# Designing a minibinder against adenosylcobinamide kinase

A protein surface that mixes charged, polar and hydrophobic groups poses a problem of fit: a binder must cover the greasy parts while supplying partners for the polar groups it hides from water. The site considered here, on adenosylcobinamide kinase from Eubacteriales, is such a surface, and the binder was a 63-residue miniprotein. All structures and binding effects described here were computed, not measured.

Target sequence: MKLIIGGSFQGKSAYAAEHCSPSPIIVDGSVCTQEEILRCDILNHLHLYIRRLLEQSVSEKEIAEQIYNLCKNNPSMYIVCNELGNGVVPMEVFDRRYRETVGRICCNIAKQAEEVIRIVCGIPIVLKK

Starting design: SRQAEFERIADEILALLKSKPKSEWRQIFLDYGFPPGIAQEVVEAPQPPNRAQLIQMAKEYLG

In silico complex, binder last:
Amino acid sequence: MKLIIGGSFQGKSAYAAEHCSPSPIIVDGSVCTQEEILRCDILNHLHLYIRRLLEQSVSEKEIAEQIYNLCKNNPSMYIVCNELGNGVVPMEVFDRRYRETVGRICCNIAKQAEEVIRIVCGIPIVLKK
Amino acid sequence: SRQAEFERIADEILALLKSKPKSEWRQIFLDYGFPPGIAQEVVEAPQPPNRAQLIQMAKEYLG
């Protein structure tokens, strides 16, 4: 699978769509069901999916296991996720936990990923090939 | 032209972001037809999208 990371509004989803199959099934992590994630070619906004699970009191361990199994079972998937560690450290306990959880999960995805690409102002930077 | 249309949308959204409190920004983007994930990202981002970013977003999601 391929991991696409970067800041907000850097063109990550456009990059994934351009490099995926001609008619990809694209799923929005902010509103999707777990079933939809299992059948998508591109999972947009993984960080928002993780946020939803944390807000529902799902443990970080359970979230990490769910995402690990997703990556293992979907070798051709693109996952798009924001880098949340590139800003002012949040004062709120939940927002800090959210940022740290996304960071740890993205590190675990990167270990499994065939490629890791960072998008900066629409420019792809290959971090892992 | 379609480019002029995307630029007009970007300018309209920028005007709304200047005149409306951040609590209304998610709905502004939803009303234009942006996906929920994009609308939520606008709220969470440390900075709102600039004009160039809005034009590209409109092209990607509203074109």
């Amino acid at each position: 699978m391929k991991l696409i990371i970067g800041g907000s509004f850097q063109g990550k989803s456009a990059y994934a769509a351009e490099h995926c199959s001609p008619s990809p099934i694209i799923v929005d992590g902010s509103v999707c069901t777990q079933e939809e994630i299992l059948r998508c070619d591109i999972l947009n906004h993984l960080h928002l999916y993780i946020r939803r699970l944390l807000e529902q009191s799902v443990s970080e361990k359970e979230i990490a296991e769910q995402i690990y199994n997703l990556c293992k079972n979907n070798p051709s998937m693109y996952i798009v996720c924001n880098e949340l560690g590139n800003g002012v450290v949040p004062m709120e306990v939940f927002d800090r936990r959210y940022r740290e959880t996304v960071g740890r999960i993205c590190c675990n995805i990167a270990k499994q990923a065939e490629e890791v690409i960072r998008i900066v102002c629409g420019i792809p930077i290959v971090l892992k090939k | 032209s379609r480019q002029a249309e995307f630029e007009r949308i970007a300018d309209e959204i920028l005007a709304l972001l200047k005149s409306k409190p951040k609590s209304e920004w998610r709905q502004i983007f939803l009303d234009y037809g942006f996906p929920p994930g994009i609308a939520q990202e606008v709220v969470e981002a440390p900075q709102p999208p600039n004009r160039a970013q809005l034009i590209q977003m409109a092209k990607e999601y509203l074109g």

The starting design met the target mainly through helices 3 and 4 and the loop between them. Helix 3 ran past the target's Asp28, Ser30, Val31, His45, Leu48, Arg51, Asn82 and Tyr98. The binder's Val42, Ala45, Pro49, Gln53 and Met57 gathered around the target's Phe9, while Glu60 and Tyr61 of helix 4 hydrogen-bonded to the target's Ser13.

Each trial made one mutation in the working design, the highest-ranked sequence up to that point, and was judged against it.

## Trial 1: E44R

E44R was predicted to destabilize the complex severely. The binder's Glu44, in helix 3, had formed a salt bridge with the target's Arg51 and a hydrogen bond with its Tyr98. With arginine there, the binder could not be placed reliably, probably because an attractive charge pair had become a repulsive one.

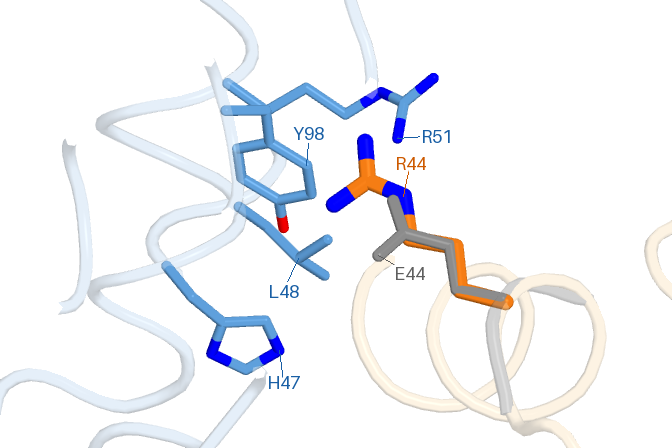
The E44R variant is overlaid on the earlier pose, with the old side chain in gray, the new one in orange, and target residues including Arg51 and Tyr98 in blue. These views use one predicted model apiece and draw its polar contacts as dashes; the text counts only contacts that most of the models share.

## Trial 2: G37E

G37E ranked far lower, leaving the binding mode uncertain. The binder's Gly37, in helix 3, had hydrogen-bonded through its backbone to the target's Asp28 and Ser30. Glycine has no side chain and permits a very close approach, which the bulk of glutamate likely obstructed.

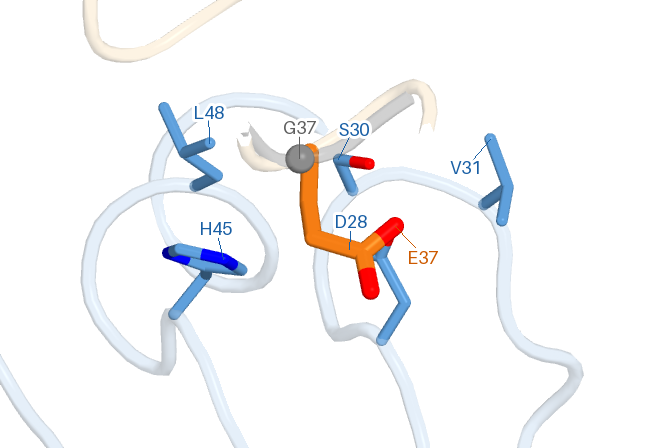
G37E is superimposed on the earlier pose, beside the target's Asp28, Ser30 and Val31.

## Trial 3: E41D

E41D was computed to be favorable and became part of the working design. The binder's Glu41, in helix 3, had hydrogen-bonded to the target's Ser8, His45 and Asn82 and rested against Ser8 and Phe9. Aspartate gave up the Ser8 and Phe9 contacts, kept His45 and Asn82, and added a hydrogen bond to His47. The binder's Glu44 also settled against the target's Tyr98. Shorter by one methylene, aspartate seems to have placed its carboxylate better among these polar side chains.

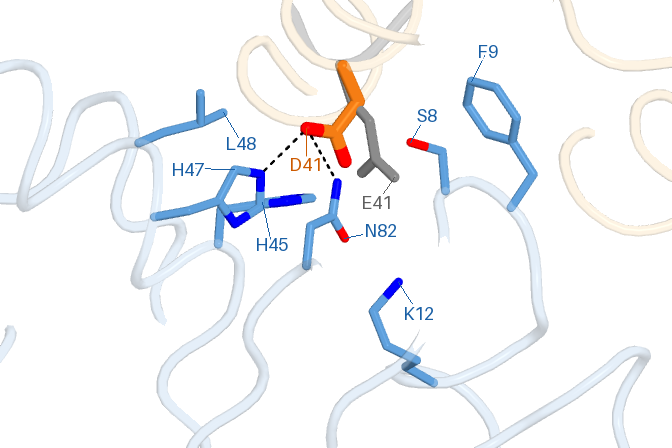
E41D is shown with the target's Ser8, Phe9, His45, His47 and Asn82.

## Trial 4: P36N

Predicted affinity was much lower with P36N, and no dependable arrangement of the complex emerged. The binder's Pro36, early in helix 3, had lain against the target's Val31. Proline offers a nonpolar ring and restrains the backbone, and polar, flexible asparagine may have forfeited both benefits.

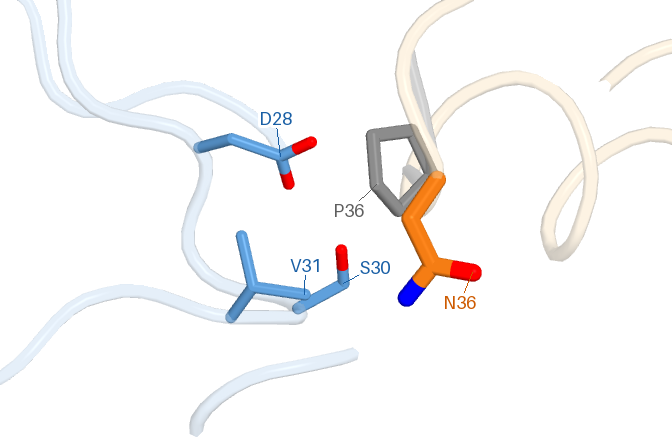
P36N is overlaid on the earlier pose, near the target's Asp28, Ser30 and Val31.

## Trial 5: V42I

V42I was predicted to be tolerated, ranking about level with the working design. Both valine and isoleucine at this helix 3 position touched the target's Phe9. The extra carbon apparently found room but added little to the hydrophobic contact, and the binder kept Val42.

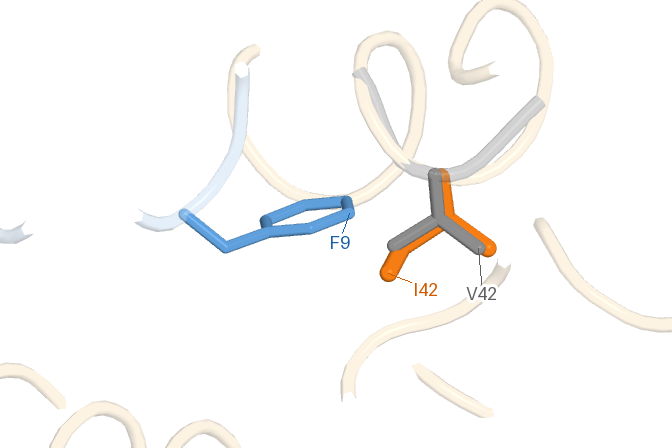
V42I is shown next to the target's Phe9.

## Trial 6: Q53K

Q53K was computed to be strongly unfavorable. The binder's Gln53, in helix 4, had both leaned on the target's Phe9 and hydrogen-bonded to its backbone. The lysine variant had no trustworthy binding geometry, perhaps because a longer, charged side chain could not reproduce the neutral amide's fit beside an aromatic ring.

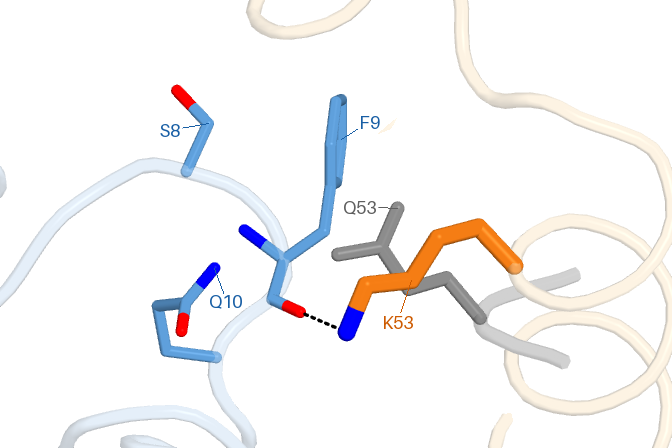
Q53K is shown with the target's Ser8, Phe9 and Gln10.

## Trial 7: Q53R

Q53R ranked far below the working design, and its placement on the target was doubtful. Arginine is a capable hydrogen-bond donor, but it shares lysine's positive charge and long reach. Either property could have prevented it from replacing the binder's Gln53 against the ring and backbone of the target's Phe9.

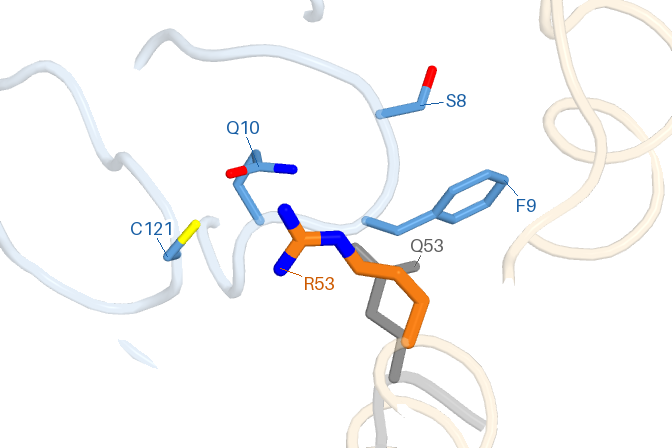
Q53R appears alongside the target's Ser8, Phe9, Gln10 and Cys121.

## Trial 8: P49K

P49K was predicted to be highly damaging, with no well-defined complex. The binder's Pro49, in the loop before helix 4, had formed part of the cradle for the target's Phe9. Lysine removed a compact ring and freed the backbone, which may have loosened that cradle.

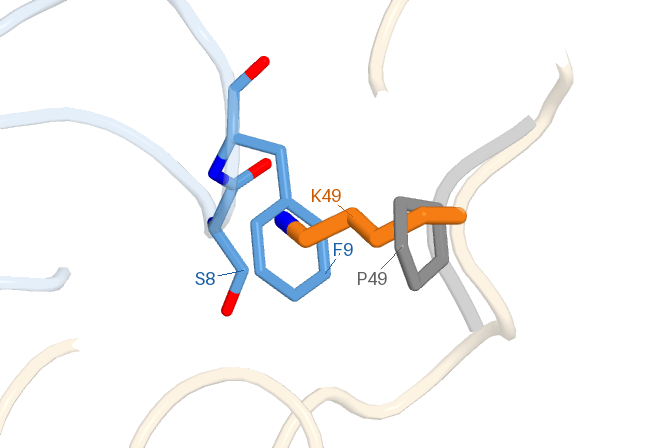
P49K is laid over the earlier pose, by the target's Ser8 and Phe9.

## Trial 9: G37R

With G37R, predicted affinity was far lower and the binder's position was unresolved. Arginine might in principle have paired with the target's Asp28, but the binder's Gly37 had already brought its backbone within hydrogen-bonding distance of Asp28 and Ser30. Since both charges fared badly here, lack of room was the likelier cause.

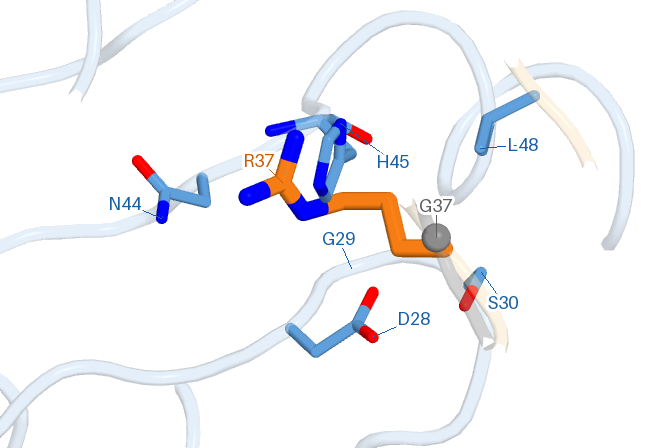
G37R is superimposed on the earlier pose, among the target's Asp28, Ser30, Asn44 and His45.

## Trial 10: Q40E

Q40E was predicted to stabilize the complex and was carried forward with E41D. The binder's Gln40, in helix 3, had rested on the target's Leu48. Glutamate, nearly identical in shape, preserved that contact while also lying against the target's Arg51 and forming a salt bridge with it. The gain plausibly came from adding a complementary charge without sacrificing packing, so that Arg51 now paired with both Glu40 and Glu44 of the binder.

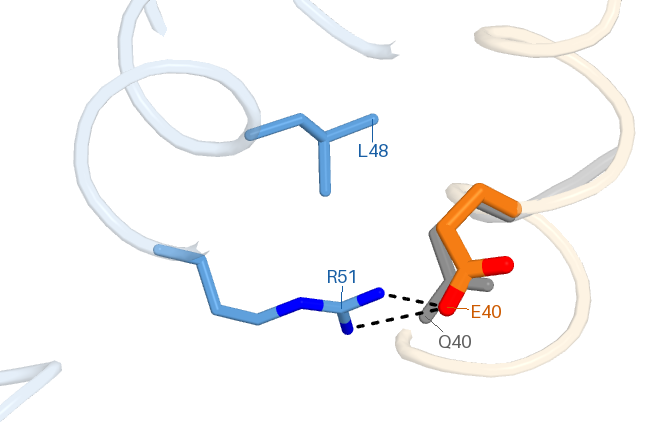
Q40E is shown with the target's Leu48 and Arg51.

## Trial 11: P36S

P36S ranked lower than the working design. Serine maintained the contact that the binder's Pro36 had made with the target's Val31, and even added a hydrogen bond to the target's Ser30. That bond evidently did not repay the loss of proline. Together with the asparagine result, this suggested that the ring's rigidity or nonpolar surface was worth more than a polar group.

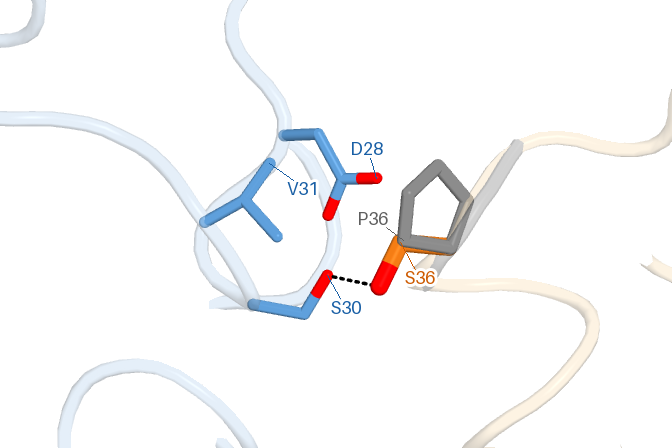
P36S is shown near the target's Asp28, Ser30 and Val31.

## Trial 12: G37I

G37I was computed to be very unfavorable and yielded no convincing binding mode. Isoleucine carries no charge, yet it fared as poorly as glutamate and arginine. What the three share is bulk, supporting the inference that the binder's backbone needed glycine's small size to reach the target's Asp28 and Ser30.

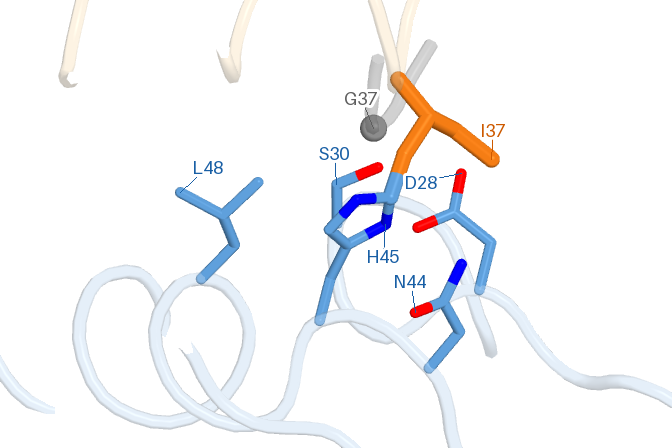
G37I is shown among the target's Asp28, Ser30, Asn44, His45 and Leu48.

## Trial 13: P49F

P49F was predicted to destabilize the complex greatly. The binder's Pro49 had sat against the target's Phe9, and although two aromatic rings can stack, the phenylalanine variant could not be docked with any certainty. With lysine also disfavored, the loop seemed to need proline's compact shape or backbone restraint, and hydrophobicity alone was not enough.

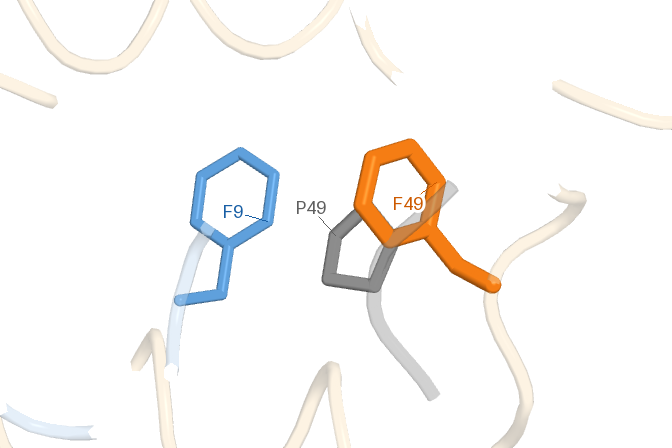
P49F is shown beside the target's Phe9.

## Trial 14: D41L

D41L ranked much lower, with no reliable model of the bound state. The binder's Asp41 had hydrogen-bonded to the target's His45, His47 and Asn82. Leucine has a similar branched outline but cannot form side-chain hydrogen bonds, so it would probably have covered these polar groups without satisfying them.

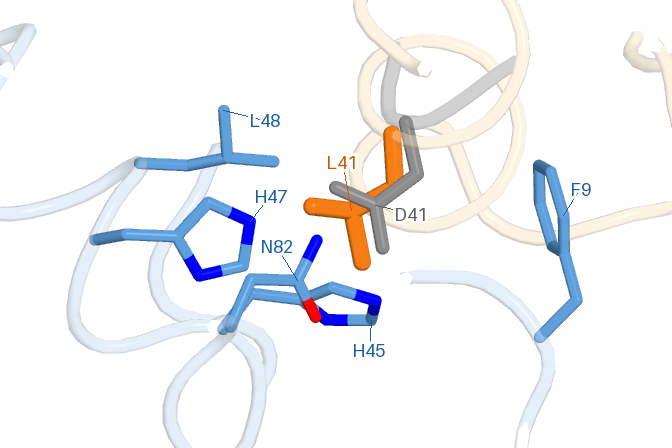
D41L is overlaid on the earlier pose, with the target's His45, His47 and Asn82.

## Trial 15: E44D

Predicted affinity was lower with E44D. Like the binder's Glu44, aspartate formed a salt bridge with the target's Arg51 and both touched and hydrogen-bonded to Tyr98, and it additionally met Leu48. The losses lay elsewhere: the binder's Asp41 no longer bonded to the target's His45, and its Glu60 and Tyr61 lost their bonds to the target's Ser13. The shorter side chain may have kept its partners only by shifting the whole binder.

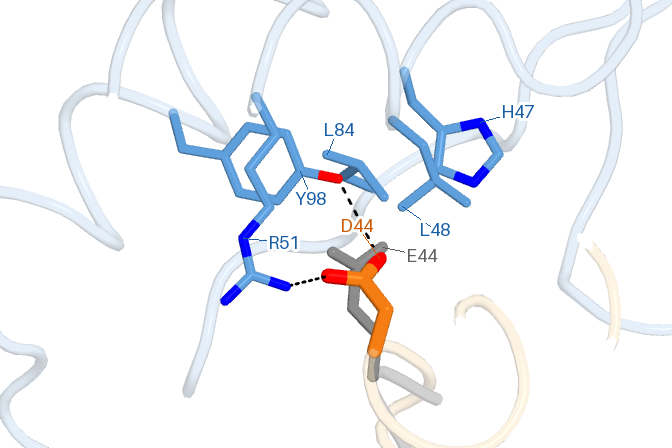
E44D is shown with the target's Leu48, Arg51 and Tyr98.

## Trial 16: D41E

D41E, which restored the original residue in a binder now carrying Glu40, was computed to be unfavorable. Glutamate regained contact with the target's Ser8 and Phe9 and kept the hydrogen bond to Asn82, but lost those that aspartate had made to His45 and His47. This agreed with trial 3 and suggested that the histidine bonds outweighed the extra packing.

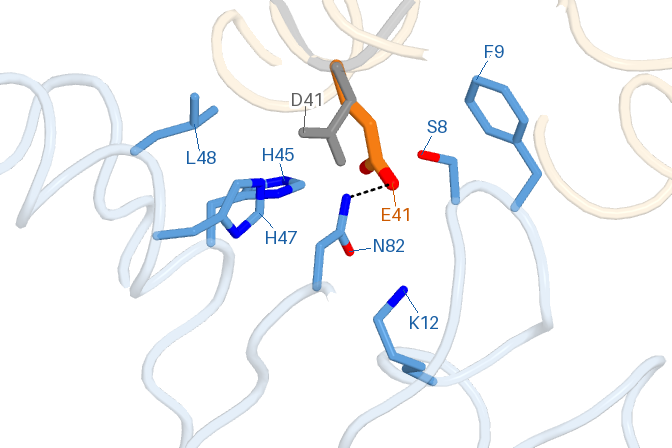
D41E is shown among the target's Ser8, Phe9, His45, His47 and Asn82.

## Trial 17: P48N

P48N was predicted to be severely damaging. The binder's Pro48, in the loop before helix 4, only grazed the target's Phe9, and asparagine did the same, so the contacts did not explain the result. One possibility is that this proline held the loop in shape for its neighbor, Pro49.

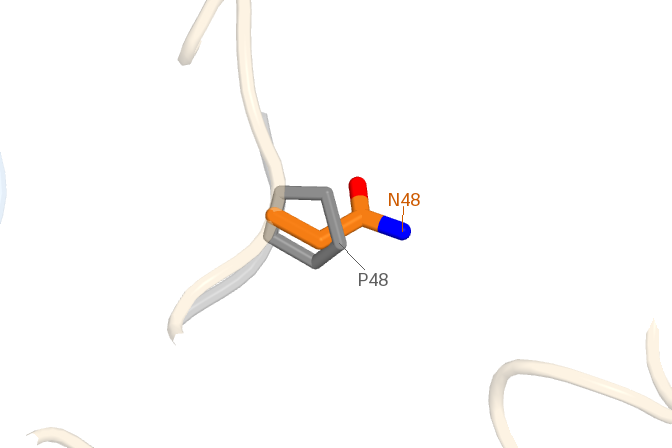
P48N is shown in close-up, with no target residue near enough to be drawn.

## Trial 18: E44K

E44K ranked far lower, and the binder's orientation became uncertain. Lysine removed the carboxylate through which the binder's Glu44 had engaged the target's Arg51 and Tyr98. Both positive residues tried here were much more harmful than aspartate, implying that charge mattered most and length came second.

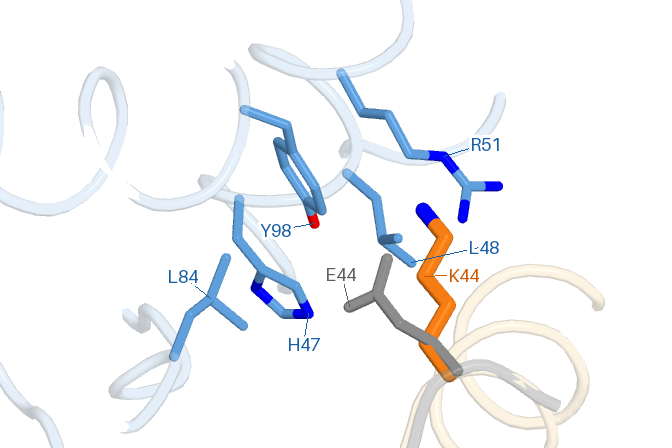
E44K is laid over the earlier pose, near the target's Leu48, Arg51 and Tyr98.

## Trial 19: I38E

I38E was predicted to be advantageous and joined the working design. The binder's Ile38, in helix 3, had only brushed the target's His45, whereas glutamate hydrogen-bonded to it. A marginal nonpolar contact had become a specific polar one, which probably accounted for the gain. The target's His45 now had both Glu38 and Asp41 of the binder as partners.

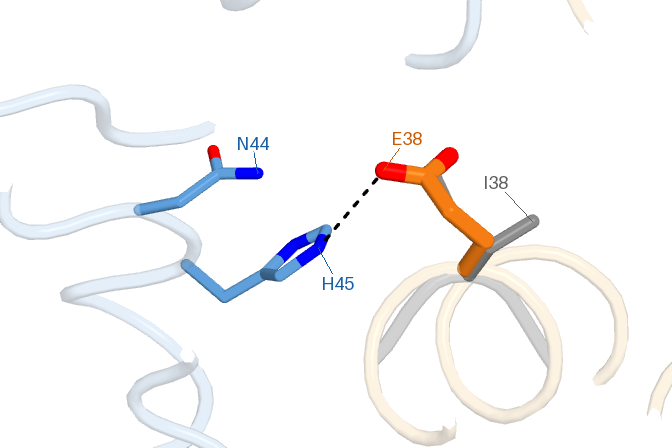
I38E is shown with the target's Asn44 and His45.

## The resulting design

The best design overall was I38E+Q40E+E41D. It ranked far higher than the starting design, and its interface was predicted with confidence.

Final design: SRQAEFERIADEILALLKSKPKSEWRQIFLDYGFPPGEAEDVVEAPQPPNRAQLIQMAKEYLG

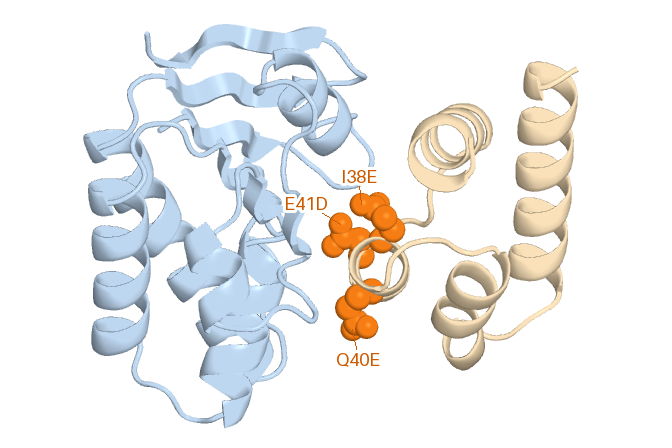
The whole final complex is shown with the target in pale blue, the binder in pale orange, and the side chains that differ from the start as orange spheres.

## What this target wants from a binder

The predictions favor an acidic face on the binder's helix 3, with each side chain matched in length to its partner. Glutamate at position 38 reaches the target's His45, and the shorter aspartate at 41 fits among His45, His47 and Asn82. Glutamates at 40 and 44 pair with the target's Arg51 while contacting Leu48 and Tyr98, respectively. Positive charge at 44 and a nonpolar residue at 41 are strongly disfavored, and exchanging aspartate and glutamate at either position carries a smaller predicted cost.

They also favor close, restrained packing around these charges. The binder's Pro36 covers the target's Val31, and Gly37 lets the backbone approach Asp28 and Ser30, where bulky side chains are best avoided. The target's Phe9 is best accommodated by valine or isoleucine at binder position 42, proline at 49 and the neutral amide of Gln53 in preference to a long cation. The binder's Pro48 is also preferred, despite its minimal contact.

The binder's Ala45 and Met57 complete the enclosure of the target's Phe9, while Glu60 and Tyr61 hold Ser13, with Glu60 also bonding to the backbone of Ala14. These binder positions were never varied, so they contribute to the modelled interface but their best side chains remain unknown.